# Editing a nanobody against a Streptomyces I36 family protein

The target is a peptidase inhibitor family I36 protein from Streptomyces xanthochromogenes.

Target sequence: MTGVAGVSPSEGCTPGYFCIYTGTDYTGTMFRMYHCAEYNLNNWNGVGSWINDNTGGAHALIQDRNYNTLVDTDPTNNWYNGSYNFAPAWHVKAC

Starting nanobody, numbered sequentially rather than by an antibody scheme: DVQLVESGGGLVQPGGSLRLSCAASESNFSLYIMAWYRQGPGEQRELVAVITSYGRTGYADSVKGRFTISRDNAKNMVYLLMSNLRPEDTAVYYCNRIGGSPWGQGTQVTVSS

This is the structural model for those sequences.
């Protein structure tokens, strides 16, 4: 089952959250992560989308199985992507 | 119920300018990421510009430097200022919150000499 460990699906990306979606262009099931913590991705094996809606300038990192950074989401210059292949992604550090 | 009313479209010559408006009836408008999309003939709807509730903006590469998105949270309004318009910008323009449904009727922009 596609999801984020310990995180329930949500209806909208709101200020202060890093958000990932199972579908492209912010469609499908959405998970939002507020806490500055490491999250484990479950069964993300396809193209989805993400938004860093953090108001405080925090970067959220999408990471591979070994915690290497795949995407450094910069809330100023790299804060959304409507078509991202999550297949190599295993973790998110939401700050 | 969410209601979205786009306006400000029209016929304009290449190099011209238009300002689109979007009136939203969403009660939590000030919390949502809002966007402008466009759909040309026979094409899929594509994201053109996006703005967070606190004013951070993003643009499709094809419109960067020519289009400016803005919002007025007190009036529940989103705007798209389009400058230096090209025939390729011809489309029906829609506004919505990111992930939102339903859609308004849109406003037609036609760039032709």
């Amino acid at each position: 089952m596609t999801g984020v460990a310990g995180v329930s699906p949500s209806e909208g990306c709101t200020p202060g959250y890093f958000c990932i979606y199972t579908g492209t262009d912010y469609t499908g099931t959405m998970f939002r992560m507020y806490h500055c913590a490491e999250y484990n991705l479950n069964n993300w094996n396809g193209v989805g989308s993400w938004i860093n809606d953090n108001t405080g300038g925090a970067h959220a990192l999408i990471q591979d199985r070994n915690y290497n950074t795949l995407v450094d989401t910069d809330p100023t210059n790299n804060w959304y992507n409507g078509s991202y292949n999550f297949a190599p992604a295993w973790h998110v550090k939401a700050c | 119920d969410v209601q979205l009313v786009e306006s400000g479209g029209g016929l304009v010559q290449p190099g011209g300018s238009l300002r689109l408006s979007c009136a939203a009836s969403e009660s939590n408008f000030s919390l949502y990421i809002m966007a402008w999309y466009r759909q040309g003939p026979g094409e899929q709807r594509e994201l053109v510009a996006v703005i967070t509730s606190y004013g951070r903006t993003g643009y499709a590469d094809s419109v960067k430097g020519r289009f400016t998105i803005s919002r007025d949270n007190a009036k529940n309004m989103v705007y798209l200022l389009m400058s230096n318009l090209r025939p390729e910008d011809t489309a029906v323009y829609y506004c919505n919150r990111i992930g939102g449904s339903p859609w308004g009727q849109g406003t037609q922009v036609t760039v032709s000499s």

Every structure and every effect of an edit described here is a computed prediction, not a measurement.

## Candidate 1

Is I33F/Y54D predicted to weaken binding? Yes, it comes out weaker than the parent, the best design so far, which here is the starting nanobody.

In the parent, I33 in CDR1 rests against the target's I51 and D53. Y54 in CDR2 lies against the target's T55 and hydrogen-bonds to the backbone of its N54. The candidate has no reliable pose, so the loss cannot be traced to either edit, and both are dropped.

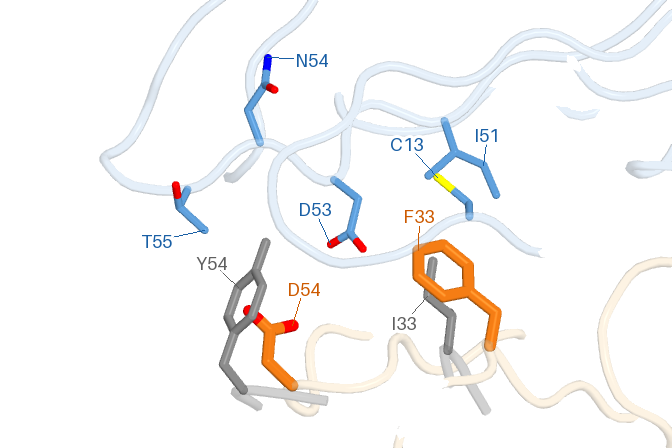
I33F/Y54D near the target's C13, I51, D53, N54 and T55, with old side chains in gray, new ones in orange and target residues in blue. In every panel, a dashed line is a polar contact in that particular model; the text counts only contacts that most of the models share.

## Candidate 2

Is the G58S variant a stronger or weaker binder than the parent? Weaker, by prediction, so glycine stays.

G58 in CDR2 only grazes the target's W79 and Y80. With serine, the binder cannot be placed with confidence. Even a small side chain may crowd these rings, or the backbone may need glycine's flexibility.

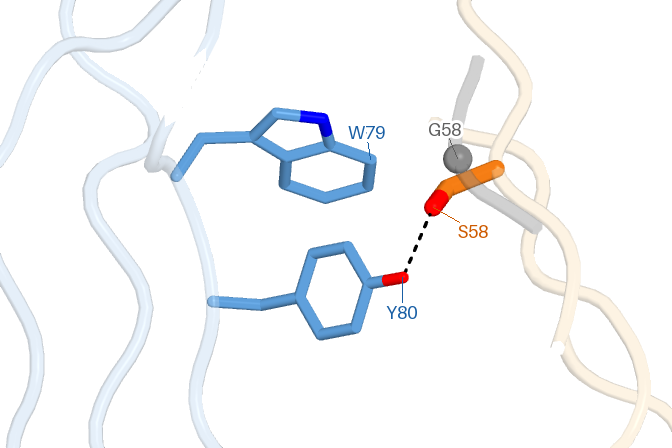
G58S beside the target's W79 and Y80.

## Candidate 3

Is predicted binding gained or reduced with L31I/T52N? Gained, and this candidate becomes the parent.

In CDR1, L31 only brushes the target's C13 and P15, whereas I31 settles against its T14. In CDR2, asparagine keeps threonine's contact with the target's W79 and adds a hydrogen bond to its D53, a natural partner for an amide. The binder's R56 meanwhile gains contact with the target's T76 and loses a hydrogen bond to its N54 backbone. Either edit could account for the gain.

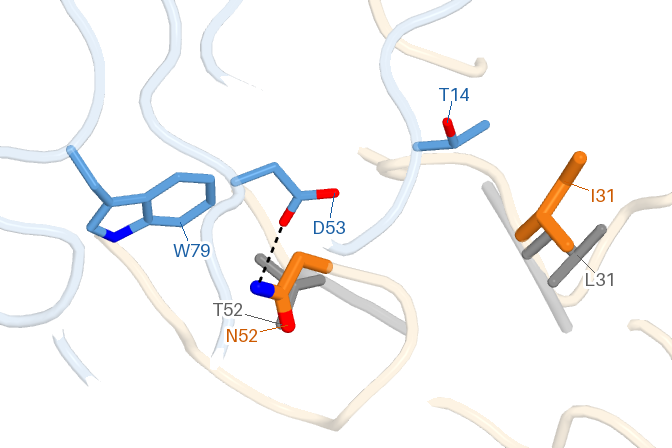
L31I/T52N with the target's T14, D53 and W79.

## Candidate 4

Is N52R/Y54S bad news for predicted binding? Yes, it is, and the parent stands.

The edits replace the binder's N52, which bonds to the target's D53, and Y54, which covers the target's T55. Arginine could in principle pair with aspartate, but it may be too long here, while serine offers little surface. No dependable pose emerges to tell these explanations apart.

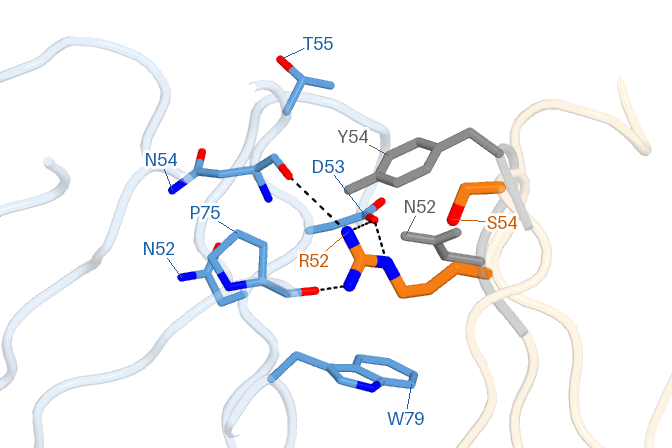
N52R/Y54S among the target's N52, D53, N54, T55, P75 and W79.

## Candidate 5

Does I98Y reduce predicted affinity? Yes, it does, so isoleucine is retained.

I98 in CDR3 makes a hydrophobic contact with the target's Y26. Tyrosine might seem a good partner for that ring, yet the binder's placement becomes uncertain. The site may suit a compact aliphatic group better than a long ring with a polar tip.

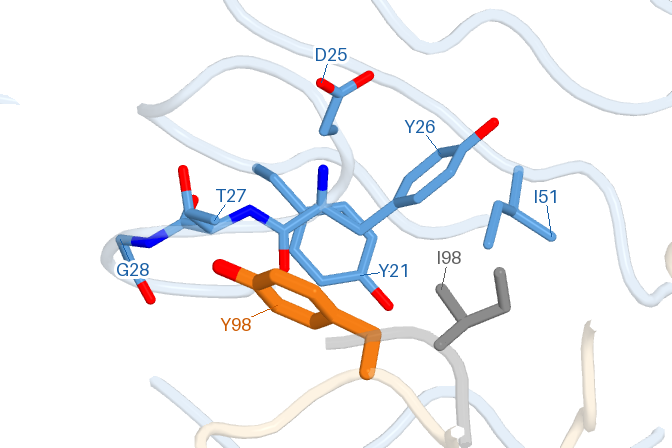
I98Y, laid onto the parent's pose, near the target's Y21, D25, Y26 and I51.

## Candidate 6

What does I33F/T57Q do to predicted affinity? It lowers it sharply, and neither edit is kept.

The parent's I33 nestles among the target's C13, I51, D53 and W79, while T57 in CDR2 only skims that tryptophan. The candidate has no trustworthy pose. Phenylalanine may overfill the site, although glutamine's share of the loss is unknown.

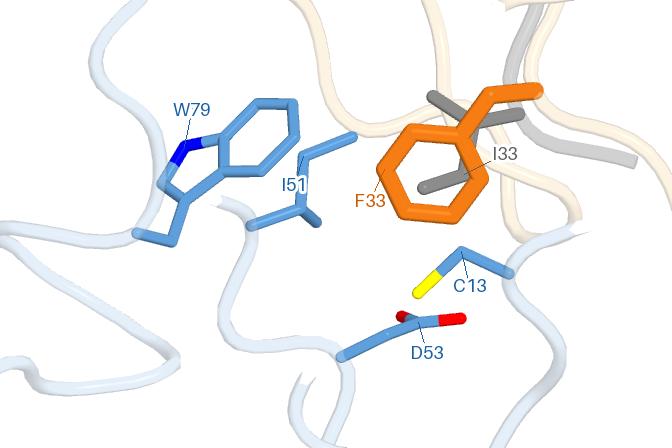
I33F among the target's C13, I51, D53 and W79.

## Candidate 7

Is Y59I expected to make the nanobody a weaker binder? No, binding is about unchanged, and the parent stays.

Position 59 in CDR2 hydrogen-bonds to the target's Y80 through its own backbone, which isoleucine does just as tyrosine did. That probably explains why the ring is dispensable. The binder's I33 loses contact with the target's W79 without evident cost.

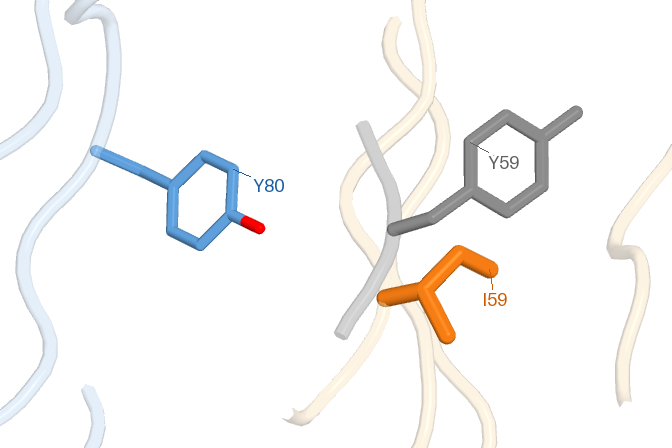
Y59I beside the target's Y80.

## Candidate 8

Is the N52H variant a stronger or weaker binder than the parent? Much weaker, by prediction, so asparagine remains.

The binder's N52 bonds to the target's D53 while lying against its W79. Histidine can also donate a hydrogen bond, but it yields no convincing pose. Since threonine and asparagine are both accommodated, the likely problem is the ring's size and shape.

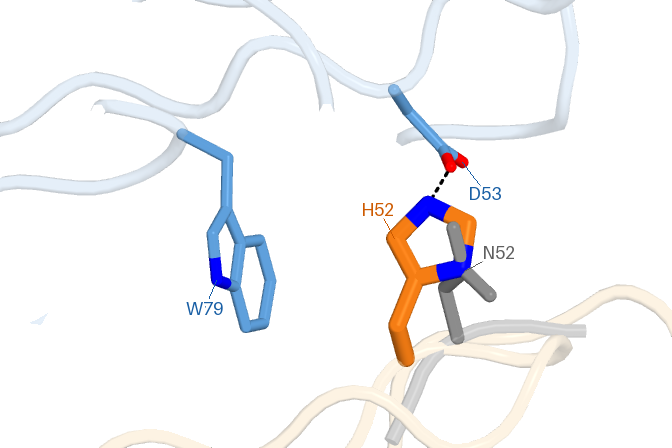
N52H near the target's D53 and W79.

## Candidate 9

Is predicted binding gained or reduced with Y54E/T57I? Gained, by a large margin, making this the new parent.

E54 keeps tyrosine's contact with the target's T55 but gives up the hydrogen bond to the target's N54 backbone. I57, like threonine, only skims the target's W79. The binder's R56 leaves the target's T76 and now bonds to the backbone of the target's N52 and N54. Glutamate may help position this nearby arginine, although the two edits are not tested separately.

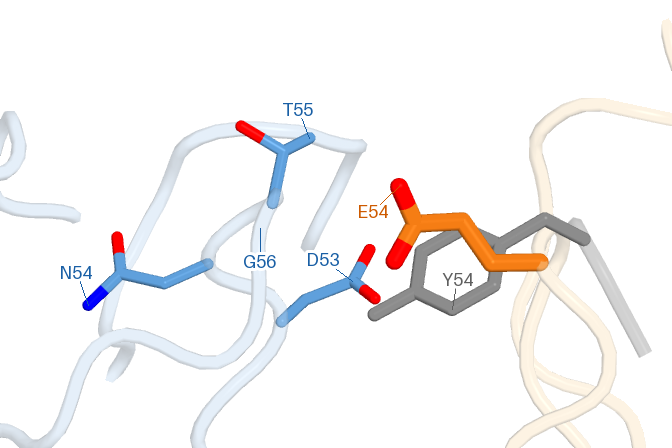
Y54E near the target's D53, N54, T55 and G56.

## Candidate 10

Is I33V bad news for predicted binding? Yes, it is, and isoleucine stays.

Valine, one carbon smaller, still meets the target's C13 and I51 and adds a backbone-to-backbone hydrogen bond with that cysteine, but it no longer reaches the target's D53 or W79. The binder's R56 loses its bonds to the target's backbone, and framework residue L47 leaves the target's Y80.

New contacts form, from the binder's Y32 to the target's G12 and from its Y37 and L47 to the target's D25. The binder appears to shift, with the new contacts failing to repay those lost.

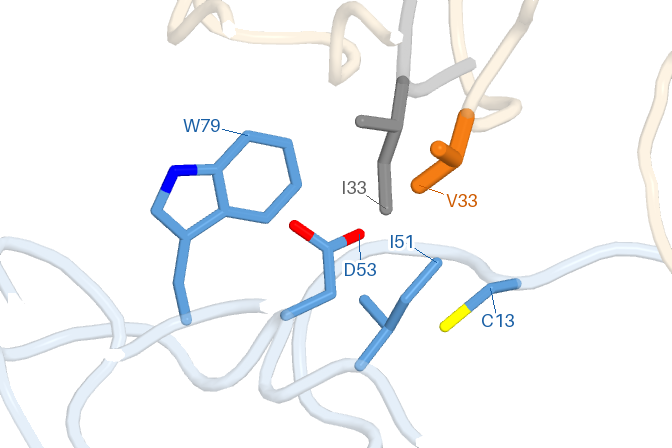
I33V among the target's C13, I51, D53 and W79.

## Candidate 11

Does I33F/V50M reduce predicted affinity? Yes, greatly, and both edits are discarded.

F33 retains the target's I51, D53 and W79 but loses its C13. In CDR2, M50 keeps valine's contacts with the target's W79 and Y80 and also reaches its Y26. The binder's Y37 and L47 bond to the target's D25, with L47 trading the target's Y80 for Y26, while the binder's N52 loses the target's W79. Together, the larger side chains may push the binder out of its closer fit.

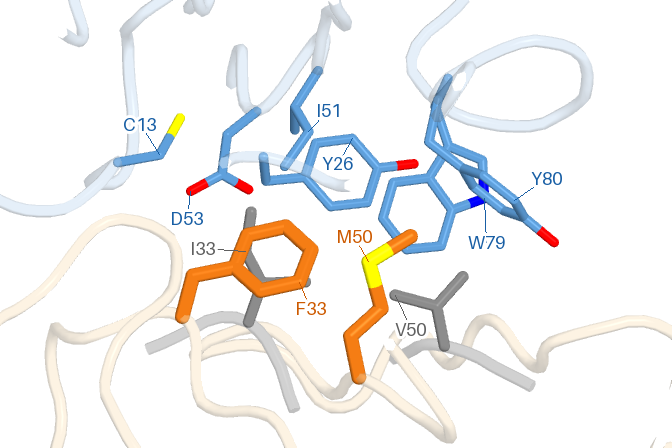
I33F/V50M with the target's C13, Y26, I51, D53, W79 and Y80.

## Candidate 12

What does I57R do to predicted affinity? It leaves it about the same, so the parent is kept.

Where isoleucine only grazes the target's W79, R57 hydrogen-bonds to it through the binder's backbone. The binder's Y37 and L47 engage the target's D25, but its I33 loses the target's W79, and its L47 and V50 lose the target's Y80. These changes may cancel. Position 57 does not seem to need a hydrophobic side chain.

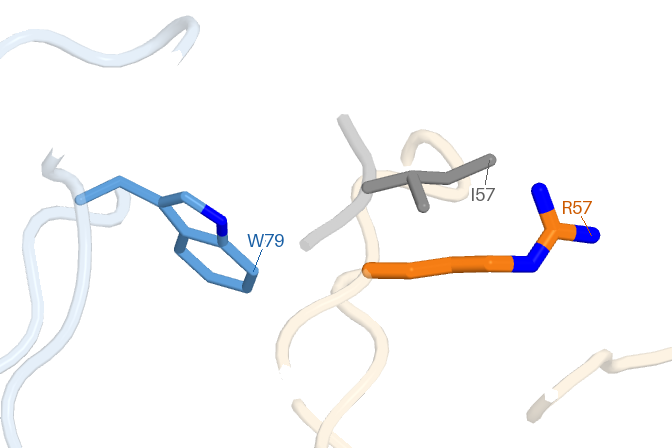
I57R beside the target's W79.

## Candidate 13

Is I33S/E54K predicted to make the nanobody a weaker binder? Yes, far weaker, and the parent stands.

Serine removes the hydrophobic bulk that meets the target's C13, I51 and W79. Lysine reverses the charge beside the target's T55 and close to the binder's own R56. Either could be disruptive, but with no reliable pose the cause stays open.

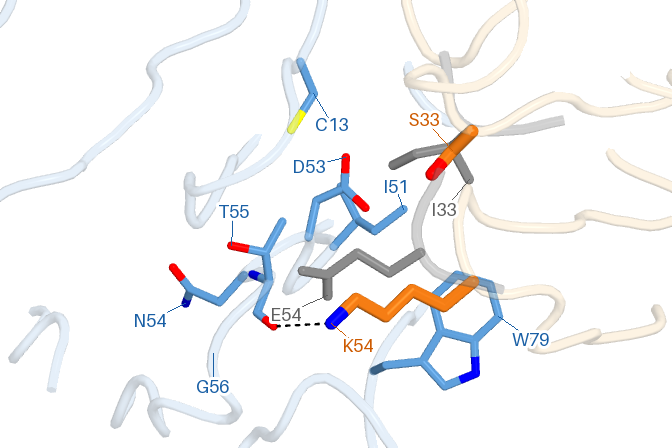
I33S/E54K near the target's C13, I51, D53, N54, T55 and W79.

## Candidate 14

Is the I31K/G99S variant a stronger or weaker binder than the parent? Much weaker, by prediction, so it is set aside.

I31 sits against the target's T14 and P15, which lysine only brushes. In CDR3, S99 makes glancing contact with the target's E11, G12 and Y26, where glycine grazed only the tyrosine. The binder's Y32 and Y37 pick up the target's G12 and D25, respectively, but its I33 loses the target's W79, and its L47 and V50 lose the target's Y80. Looser hydrophobic packing is a plausible cause, though neither edit is isolated.

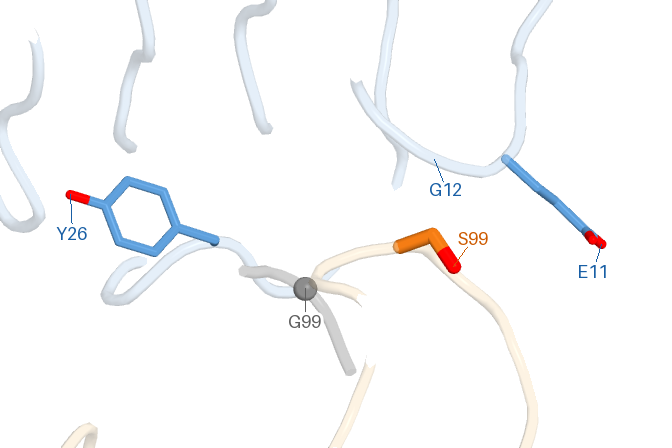
G99S near the target's E11, G12 and Y26.

## Candidate 15

Is predicted binding gained or reduced with R56Y/G99P? Greatly reduced, and the parent stays.

The binder's R56 bonds to the backbone of the target's N52 and N54 while lying against its P75 and W79. Tyrosine cannot reproduce arginine's spread of hydrogen-bond donors, and proline restricts the CDR3 backbone near the target's Y26. Either may explain why no dependable pose is found.

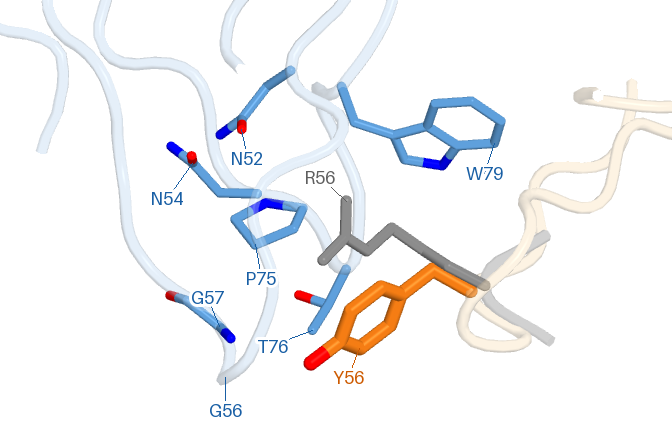
R56Y near the target's N52, N54, G56, P75, T76 and W79.

## Candidate 16

Is M34R bad news for predicted binding? No, it is good news, and the edit is carried forward.

Neither methionine nor arginine at this CDR1 position makes steady contact with the target. The binder's E54 does gain a hydrogen bond to the backbone of the target's G56. The effect is presumably indirect, and the contacts do not show how it arises.

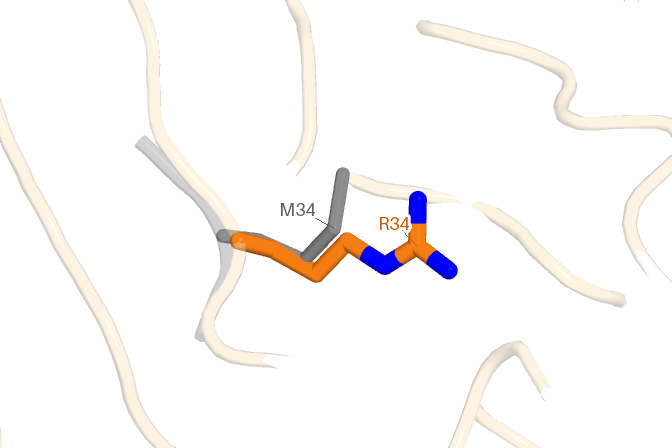
M34R, with no target residue close enough to be drawn.

## The resulting design

Candidate 16 is the best overall. It carries L31I/M34R/T52N/Y54E/T57I, has a confidently modelled interface and is predicted to bind far better than the starting nanobody.

Final sequence: DVQLVESGGGLVQPGGSLRLSCAASESNFSIYIRAWYRQGPGEQRELVAVINSEGRIGYADSVKGRFTISRDNAKNMVYLLMSNLRPEDTAVYYCNRIGGSPWGQGTQVTVSS

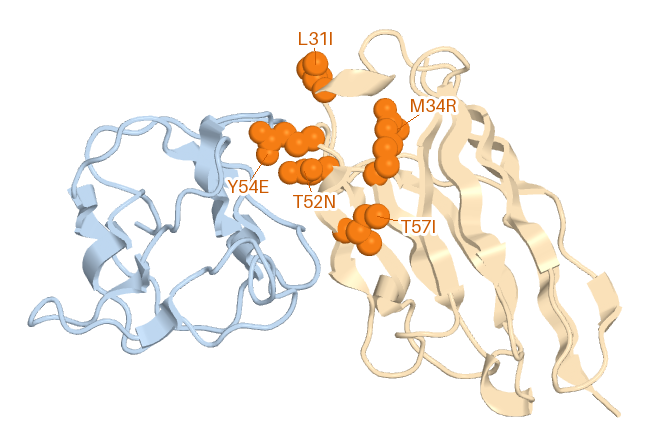
The whole final complex, with the target in pale blue, the binder in pale orange and side chains that differ from the start as orange spheres.

## What this target wants from a binder

The predictions favor medium-sized aliphatic side chains on the binder: I31 against the target's T14, I33 against its C13, I51, D53 and W79, V50 against its W79 and Y80, and I98 against its Y26 and I51. The binder's Y32 and L47 add contact with the target's T14 and Y80, and its R97 forms a salt bridge with the target's E11, though none of these is edited.

In CDR2, the favored pattern is a small amide at 52 for the target's D53, glutamate at 54 beside the target's T55 and G56, and arginine at 56 for the backbone of the target's N52 and N54. Positions 57 and 59 tolerate the quite different side chains tried singly, and arginine is preferred to methionine at 34.

The predictions discourage valine at binder position 33, histidine at 52, serine at 58 and tyrosine at 98. Phenylalanine at 33 fares poorly in every pairing, but is never tried alone. New contacts with the target's D25 never accompany an improvement, and each time they come at the expense of packing against its Y80.